# Designing a minibinder for a Desulfovibrio plasmid stabilization protein

The target is a plasmid stabilization protein from Desulfovibrio. Its binding site combines loops, strands and a spot on one helix, mixing positively charged and hydrophobic side chains.

Target sequence: MKVVWTEAADTDRERIVLFIAADNPHAAIELDALFTAAADSLAALPFRGRIGRVAGTRELVVHKNYILVYGHDALRATLYIKAVVHAALQYPPESVAPDRP

Starting minibinder, 88 residues: MSTKEQFEALAKALALRAKDRVTFLSDGSFEYIDDNGNTWNFFMSDDEEMPGVLADLFAKDDDGTATNVFIKEMEIDGPDVTLTLKKL

Backbone model:
């Protein structure tokens, strides 16, 4: 099974890492590596995350402050990382319709 | 014992051990702060191939990284809890 990061999730990841890097570049590098390692770990156990707040998604807690939101496309044997969200933030930003790819 | 019964028994035992260290959350999970100050977030698996109790573990003096574990076995005798874990 392969793991693919959506453009939206890459944007979330980059924004978070750059925010931290402004004050602590080493911590930013470690966090980016954590996101990669956590996402890759889902290939073996795609259901280890909790059922997500958005229908059709799951959520993996990877850090006390950060959650990976992901979905599984069984037909493509592919797991999509759809967002990286701060654990205290509202998700989804708008609950009525999906507005992120 | 079903996964739900195991989960409830664990929460009850930990609450007997240290009531002020157990917090139930709206998503059906609960948090526990162990004697070493580590935070556990226990929840039930919804994976039919891996039924059981899961936890996210946050070490007290760590950088906030979650360790995801599966509870392979639990022995509960009143407030006395012994867990056998598998790191995921």
């Amino acid at each position: 099974m392969k793991v693919v990061w959506t453009e939206a999730a890459d944007t979330d990841r980059e924004r978070i890492v750059l925010f931290i890097a402004a004050d602590n570049p080493h911590a930013a590098i470690e966090l980016d590596a954590l996101f990669t390692a956590a996402a890759d770990s889902l290939a073996a156990l795609p259901f280890r995350g909790r059922i997500g707040r958005v229908a059709g998604t799951r959520e993996l807690v990877v850090h006390k402050n950060y959650i990976l939101v992901y979905g599984h496309d069984a037909l493509r044997a592919t797991l999509y990382i759809k967002a990286v969200v701060h654990a205290a933030l509202q998700y989804p930003p708008e609950s009525v319709a999906p507005d992120r790819p | 014992m079903s996964t739900k019964e195991q989960f409830e028994a664990l929460a009850k035992a930990l609450a007997l051990r240290a009531k002020d260290r157990v917090t139930f959350l709206s998503d059906g999970s609960f948090e526990y702060i162990d004697d070493n100050g580590n935070t556990w977030n226990f929840f039930m698996s919804d994976d039919e191939e891996m039924p059981g109790v899961l936890a996210d573990l946050f070490a007290k003096d760590d950088d906030g990284t979650a360790t995801n574990v599966f509870i392979k076995e639990m022995e509960i005798d009143g407030p006395d809890v012994t867990l056998t874990l598998k790191k995921l």

Each round edits the baseline, the best binder so far. All structures and outcomes here are computed predictions, and none has been checked by experiment.

## Round 1

What happens with D27S and N41S?

Prediction: Predicted affinity decreases sharply, and the binder cannot be placed reliably. In the baseline, loop residue D27 forms a salt bridge with target R50, and N41 on strand 3 hydrogen-bonds to the same arginine. Serine is uncharged and probably too short to replace them.

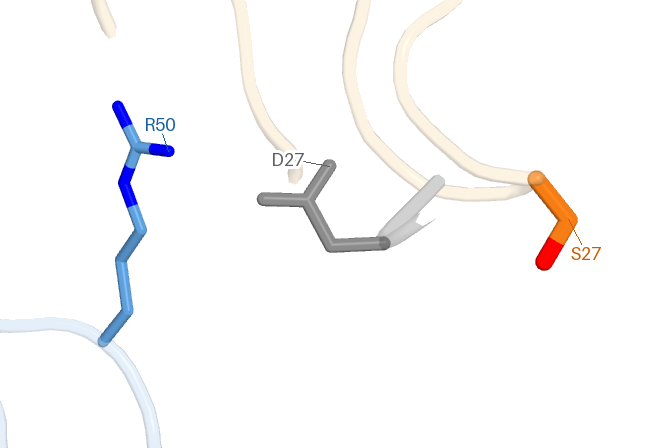
D27S overlaid on the earlier pose near target R50, with the old side chain gray, the new one orange and target residues blue. In every panel, a dashed line is a polar contact in that particular model; the text counts only contacts that most of the models share.

## Round 2

How do the loop edits D63N and G64E fare?

Prediction: The variant scores far below the baseline, with no dependable pose. Binder D63 and G64 make backbone hydrogen bonds with target H63 and K64, respectively. Neutralizing D63 should ease repulsion from target E30, but the loop may need glycine's flexibility.

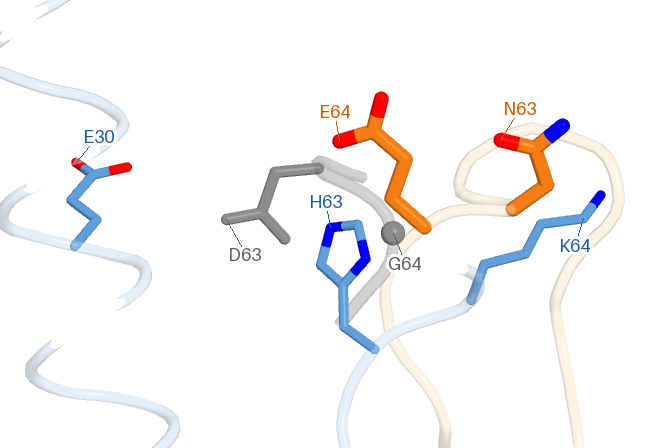
G64E and D63N beside target E30, H63 and K64.

## Round 3

What if D63N comes with G64R instead?

Prediction: This pair is also predicted to bind much worse, and its placement is uncertain. Opposite charges at binder position 64 fare alike, suggesting that losing glycine matters more than charge, although the shared D63N could be responsible.

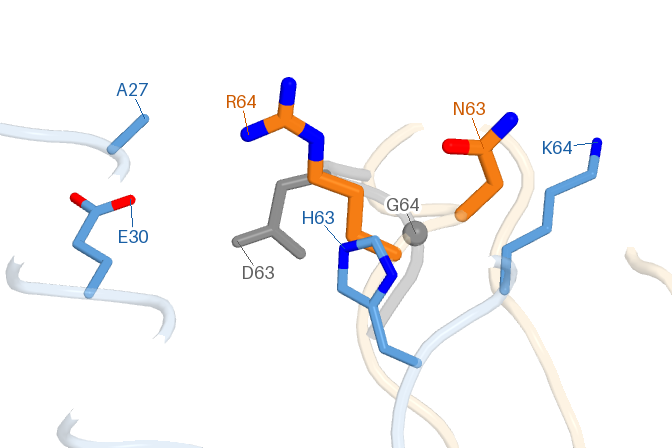
G64R and D63N beside target A27, E30, H63 and K64.

## Round 4

What do F43Y and T65I do?

Prediction: Predicted affinity increases greatly, making this the new baseline. On binder strand 3, tyrosine rests against target R50 as phenylalanine did. Loop position 65 still meets target L34, and isoleucine plausibly suits that leucine better than polar threonine, though neither edit is tested alone. The gain comes despite binder D46 losing its salt bridge to target R58, and binder D47 and N68 losing their packing against target F47 and R48.

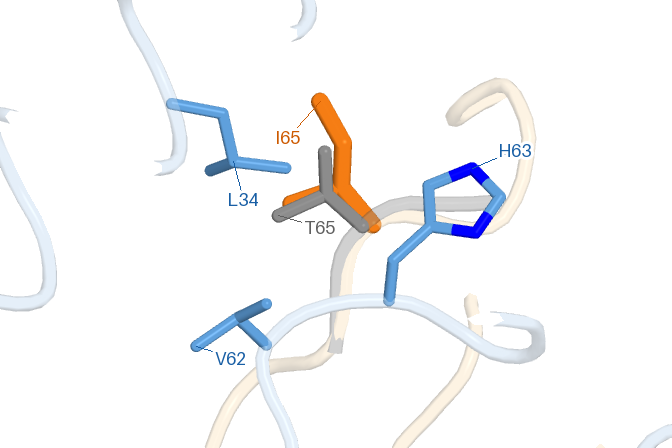
T65I near target L34, V62 and H63, with the old binder overlaid on the new pose.

## Round 5

How does the binder respond to N41F and M50W?

Prediction: The edits are predicted to impair binding severely, leaving no trustworthy pose. Phenylalanine cannot reproduce binder N41's hydrogen bond to target R50. Binder loop residue M50 only grazes target L45 and F47, and tryptophan may fit poorly there.

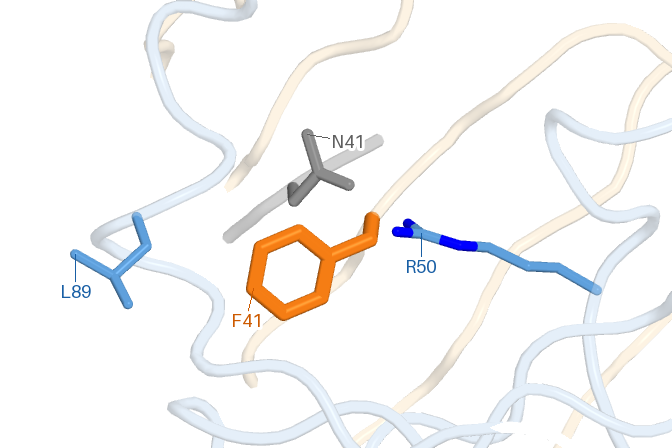
N41F near target R50 and L89.

## Round 6

What follows from S45E and F70K?

Prediction: Predicted affinity is higher, and both edits are kept. Binder loop residue S45 had no lasting contact, whereas the longer glutamate lies against target R50 and I51 and hydrogen-bonds to the I51 backbone. Binder M50 also settles against target F47. Position 70 on binder strand 5 makes no stable contact either way, so S45E is the likelier contributor.

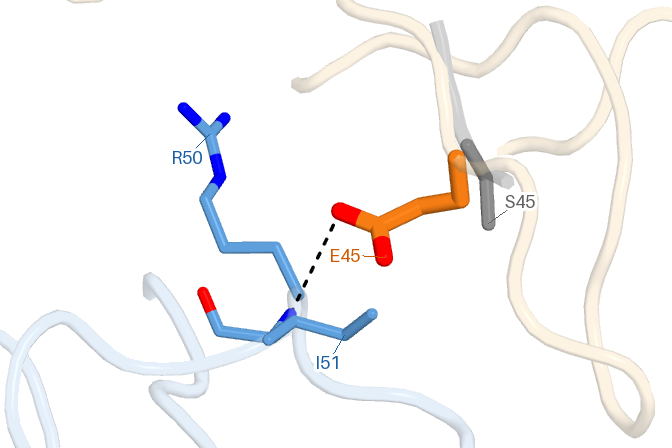
S45E beside target R50 and I51.

## Round 7

How do V53I, L54R and L57Y compare with the baseline?

Prediction: Predicted affinity is essentially unchanged, so the baseline stays. Of these previously unengaged positions, only R54 on strand 4 makes lasting contact, hydrogen-bonding to the backbone of target F47, R48 and G49. Its nearness to positive target R58 may offset this, as may the loss of contacts from binder N41, E45 and D56 to target R50.

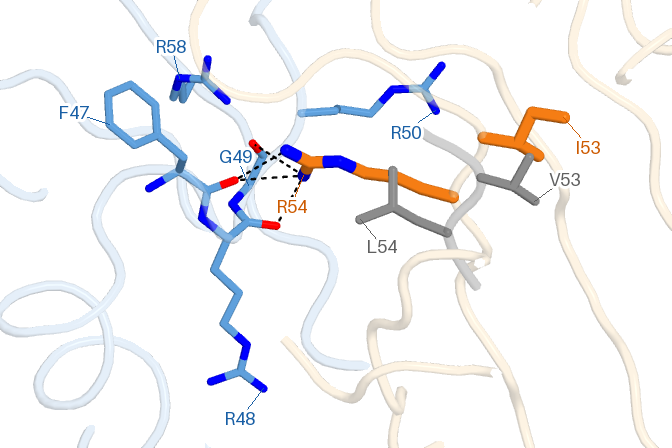
L54R and V53I near target F47, R48, G49, R50 and R58.

## Round 8

What about L54R with N36D and P79D?

Prediction: The variant scores about level with the baseline and is not kept. Binder R54 bonds to the backbone of target F47 and R48, but repulsion from target R58 may cancel the benefit. Binder loop positions 36 and 79 hold no contact before or after.

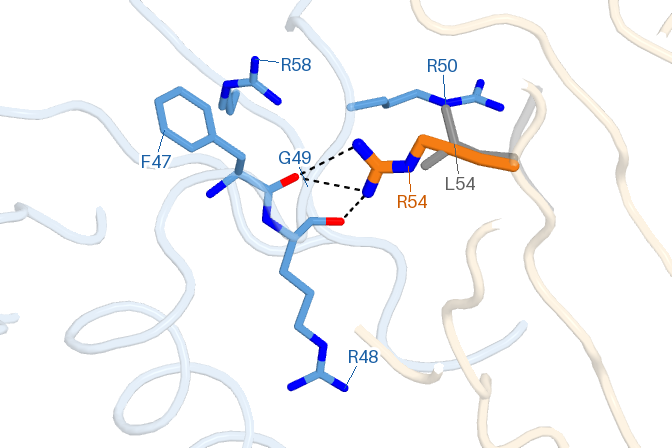
L54R near target F47, R48, G49, R50 and R58.

## Round 9

What is the effect of L25I, E45D and L88F?

Prediction: Predicted affinity is much lower. The shorter binder D45 gains a salt bridge with target R58 but gives up packing against R50 and bonding to the I51 backbone. Binder N41 and D56 also lose their bonds to target R50. These losses apparently outweigh binder F88's fuller contact with target L45 and R48, and binder I25's faint new touch on target L89.

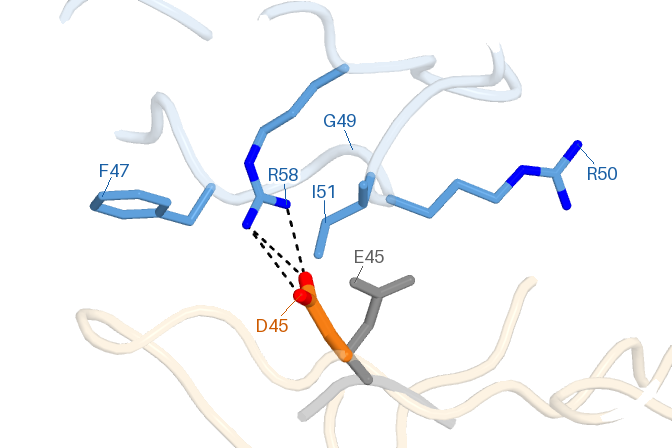
E45D among target F47, G49, R50, I51 and R58.

## Round 10

Where do L25T and E49L leave the design?

Prediction: It scores far below the baseline, and no reliable complex emerges. Binder loop residue E49 lies against target F47, while L25 on strand 1 has no persistent target contact. The contacts do not explain the drop.

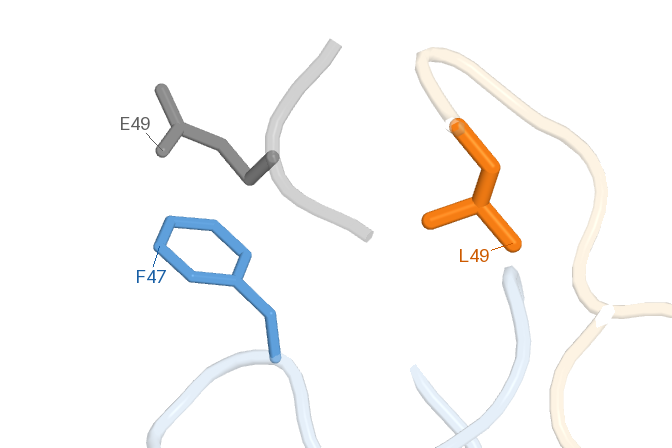
E49L overlaid on the earlier pose beside target F47.

## Round 11

What comes of D47E, I65Y and N68V?

Prediction: The design is predicted to bind far worse, with its position unresolved. In the baseline, loop residue D47 touches target I51 and pairs with R58, while binder I65 meets target L34. Binder N68, on strand 5, hydrogen-bonds to target R48 and the V61 backbone. Valine's side chain cannot make those bonds, and the larger glutamate and tyrosine may fit poorly.

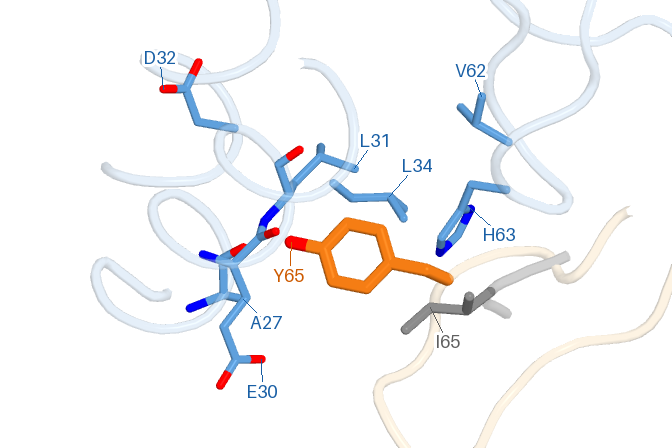
I65Y overlaid on the earlier pose near target E30, L31, L34, V62 and H63.

## Round 12

What happens when Y43F, L54R and V69L are combined?

Prediction: They are predicted to improve binding, and all enter the baseline. Binder F43 keeps the ring contact with target R50, so the hydroxyl appears dispensable. Binder R54 adds a hydrogen bond to the target R48 backbone, still near R58, while position 69 on strand 5 remains unengaged. Since L54R brought no net gain in earlier combinations, the source of the improvement is unclear.

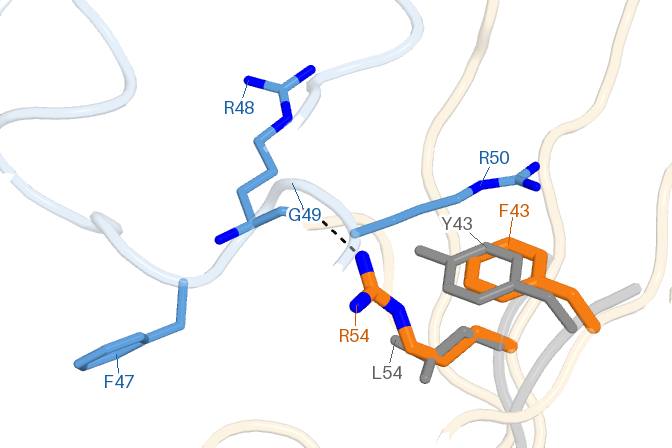
L54R and Y43F beside target F47, R48, G49 and R50.

## Round 13

How do F58Y, I65P and A66M perform?

Prediction: Predicted affinity decreases steeply. On binder strand 4, Y58 gains a hydrogen bond to target K64, but both it and D56 lose contact with target V61. Binder M66 keeps alanine's contacts with target V61 and V62 and extends to H63 and K64, while binder P65 still meets target L34. Poorer coverage of V61 or strain in the loop may outweigh the added contacts.

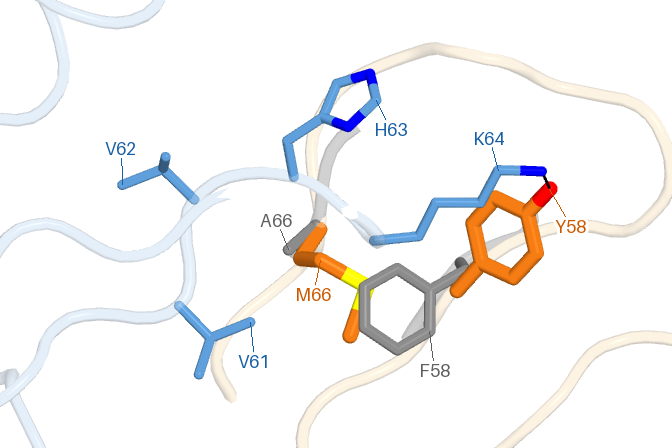
A66M and F58Y beside target V61, V62, H63 and K64.

## Round 14

What do F43E and L88W bring?

Prediction: Predicted affinity is far lower, and the bound arrangement is uncertain. Glutamate complements target R50 in charge but removes the flat ring lying against it. At the binder's end, tryptophan may be too bulky where L88 touches target R48.

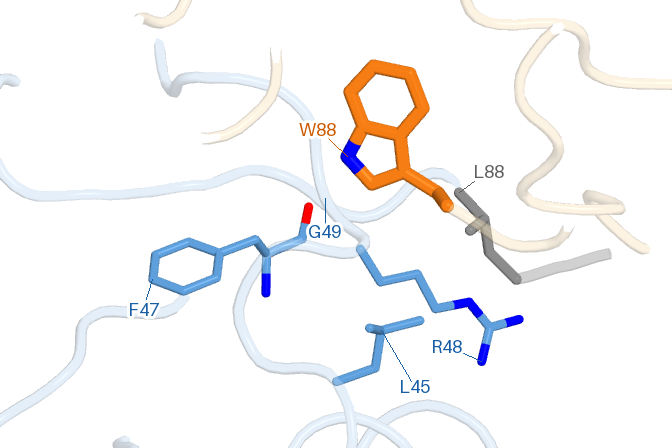
L88W overlaid on the earlier pose near target L45, F47, R48 and G49.

## Round 15

What if the edits are M50E and N68V?

Prediction: The pair is predicted to impair binding greatly, with no convincing pose. M50E puts a charge where methionine meets hydrophobic target F47. N68V again removes the amide that bonds to target R48 and V61. Either could account for the loss.

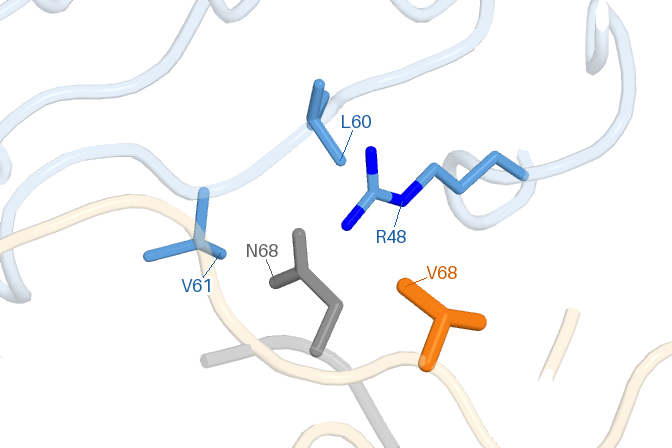
N68V beside target R48, L60 and V61.

## Round 16

How does the design fare with M50I and A66R?

Prediction: It scores far below the baseline and cannot be positioned with confidence. Binder loop residue A66 nestles against target V61 and V62, bonding backbone to backbone with V62, and a long, charged arginine may disturb that pairing. Branched isoleucine may also reach target F47 less easily than methionine.

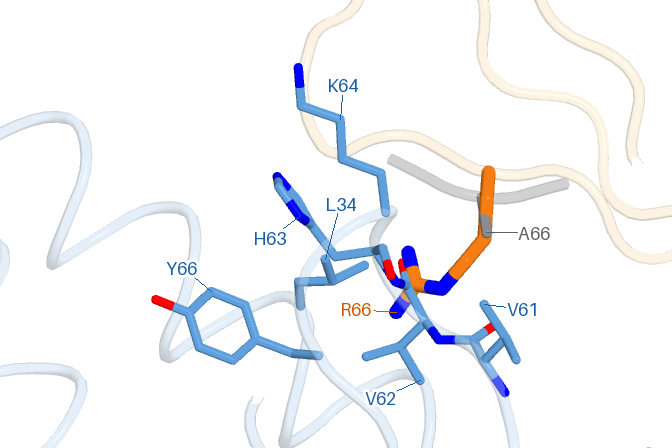
A66R overlaid on the earlier pose near target L34, V61, V62, H63, K64 and Y66.

## Which design comes out best?

The round 12 design carries S45E, L54R, T65I, V69L and F70K. It is predicted to bind far better than the start, with a confidently modelled interface.

Final sequence: MSTKEQFEALAKALALRAKDRVTFLSDGSFEYIDDNGNTWNFFMEDDEEMPGVRADLFAKDDDGIATNLKIKEMEIDGPDVTLTLKKL

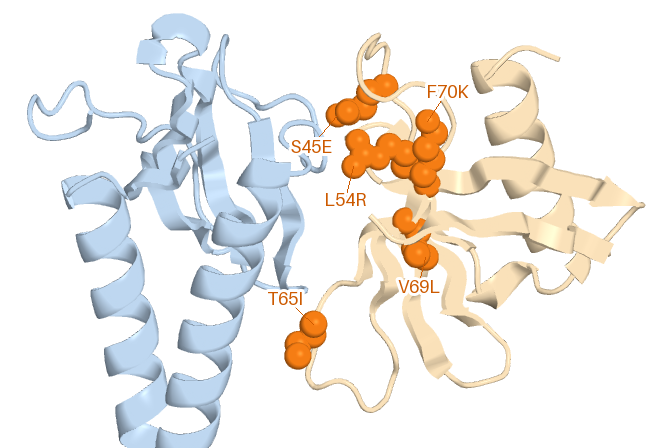
The final complex, with the target pale blue, the binder pale orange and side chains that differ from the start as orange spheres.

## What does this target want from a binder?

Because edits came in groups, preferences at single positions are inferences. The predictions favor surrounding target R50 with an amide at binder position 41, an aromatic ring at 43, glutamate at 45 and aspartate at 56. Nearby, binder D47 pairs with target R58, binder E49 and M50 cover target F47, and binder R54 and L88 meet target R48.

Along target V61 to K64, they favor backbone bonding through binder D63 and the small G64 and A66, supported by phenylalanine at 58 and asparagine at 68. Hydrophobic isoleucine at binder position 65 appears to suit target L34.

The predictions disfavor giving up bonds to target R50, shortening binder E45, enlarging G64 or A66, placing tyrosine or proline at 65, and removing the N68 amide. Every variant replacing binder M50 or L88 is also predicted to bind much worse.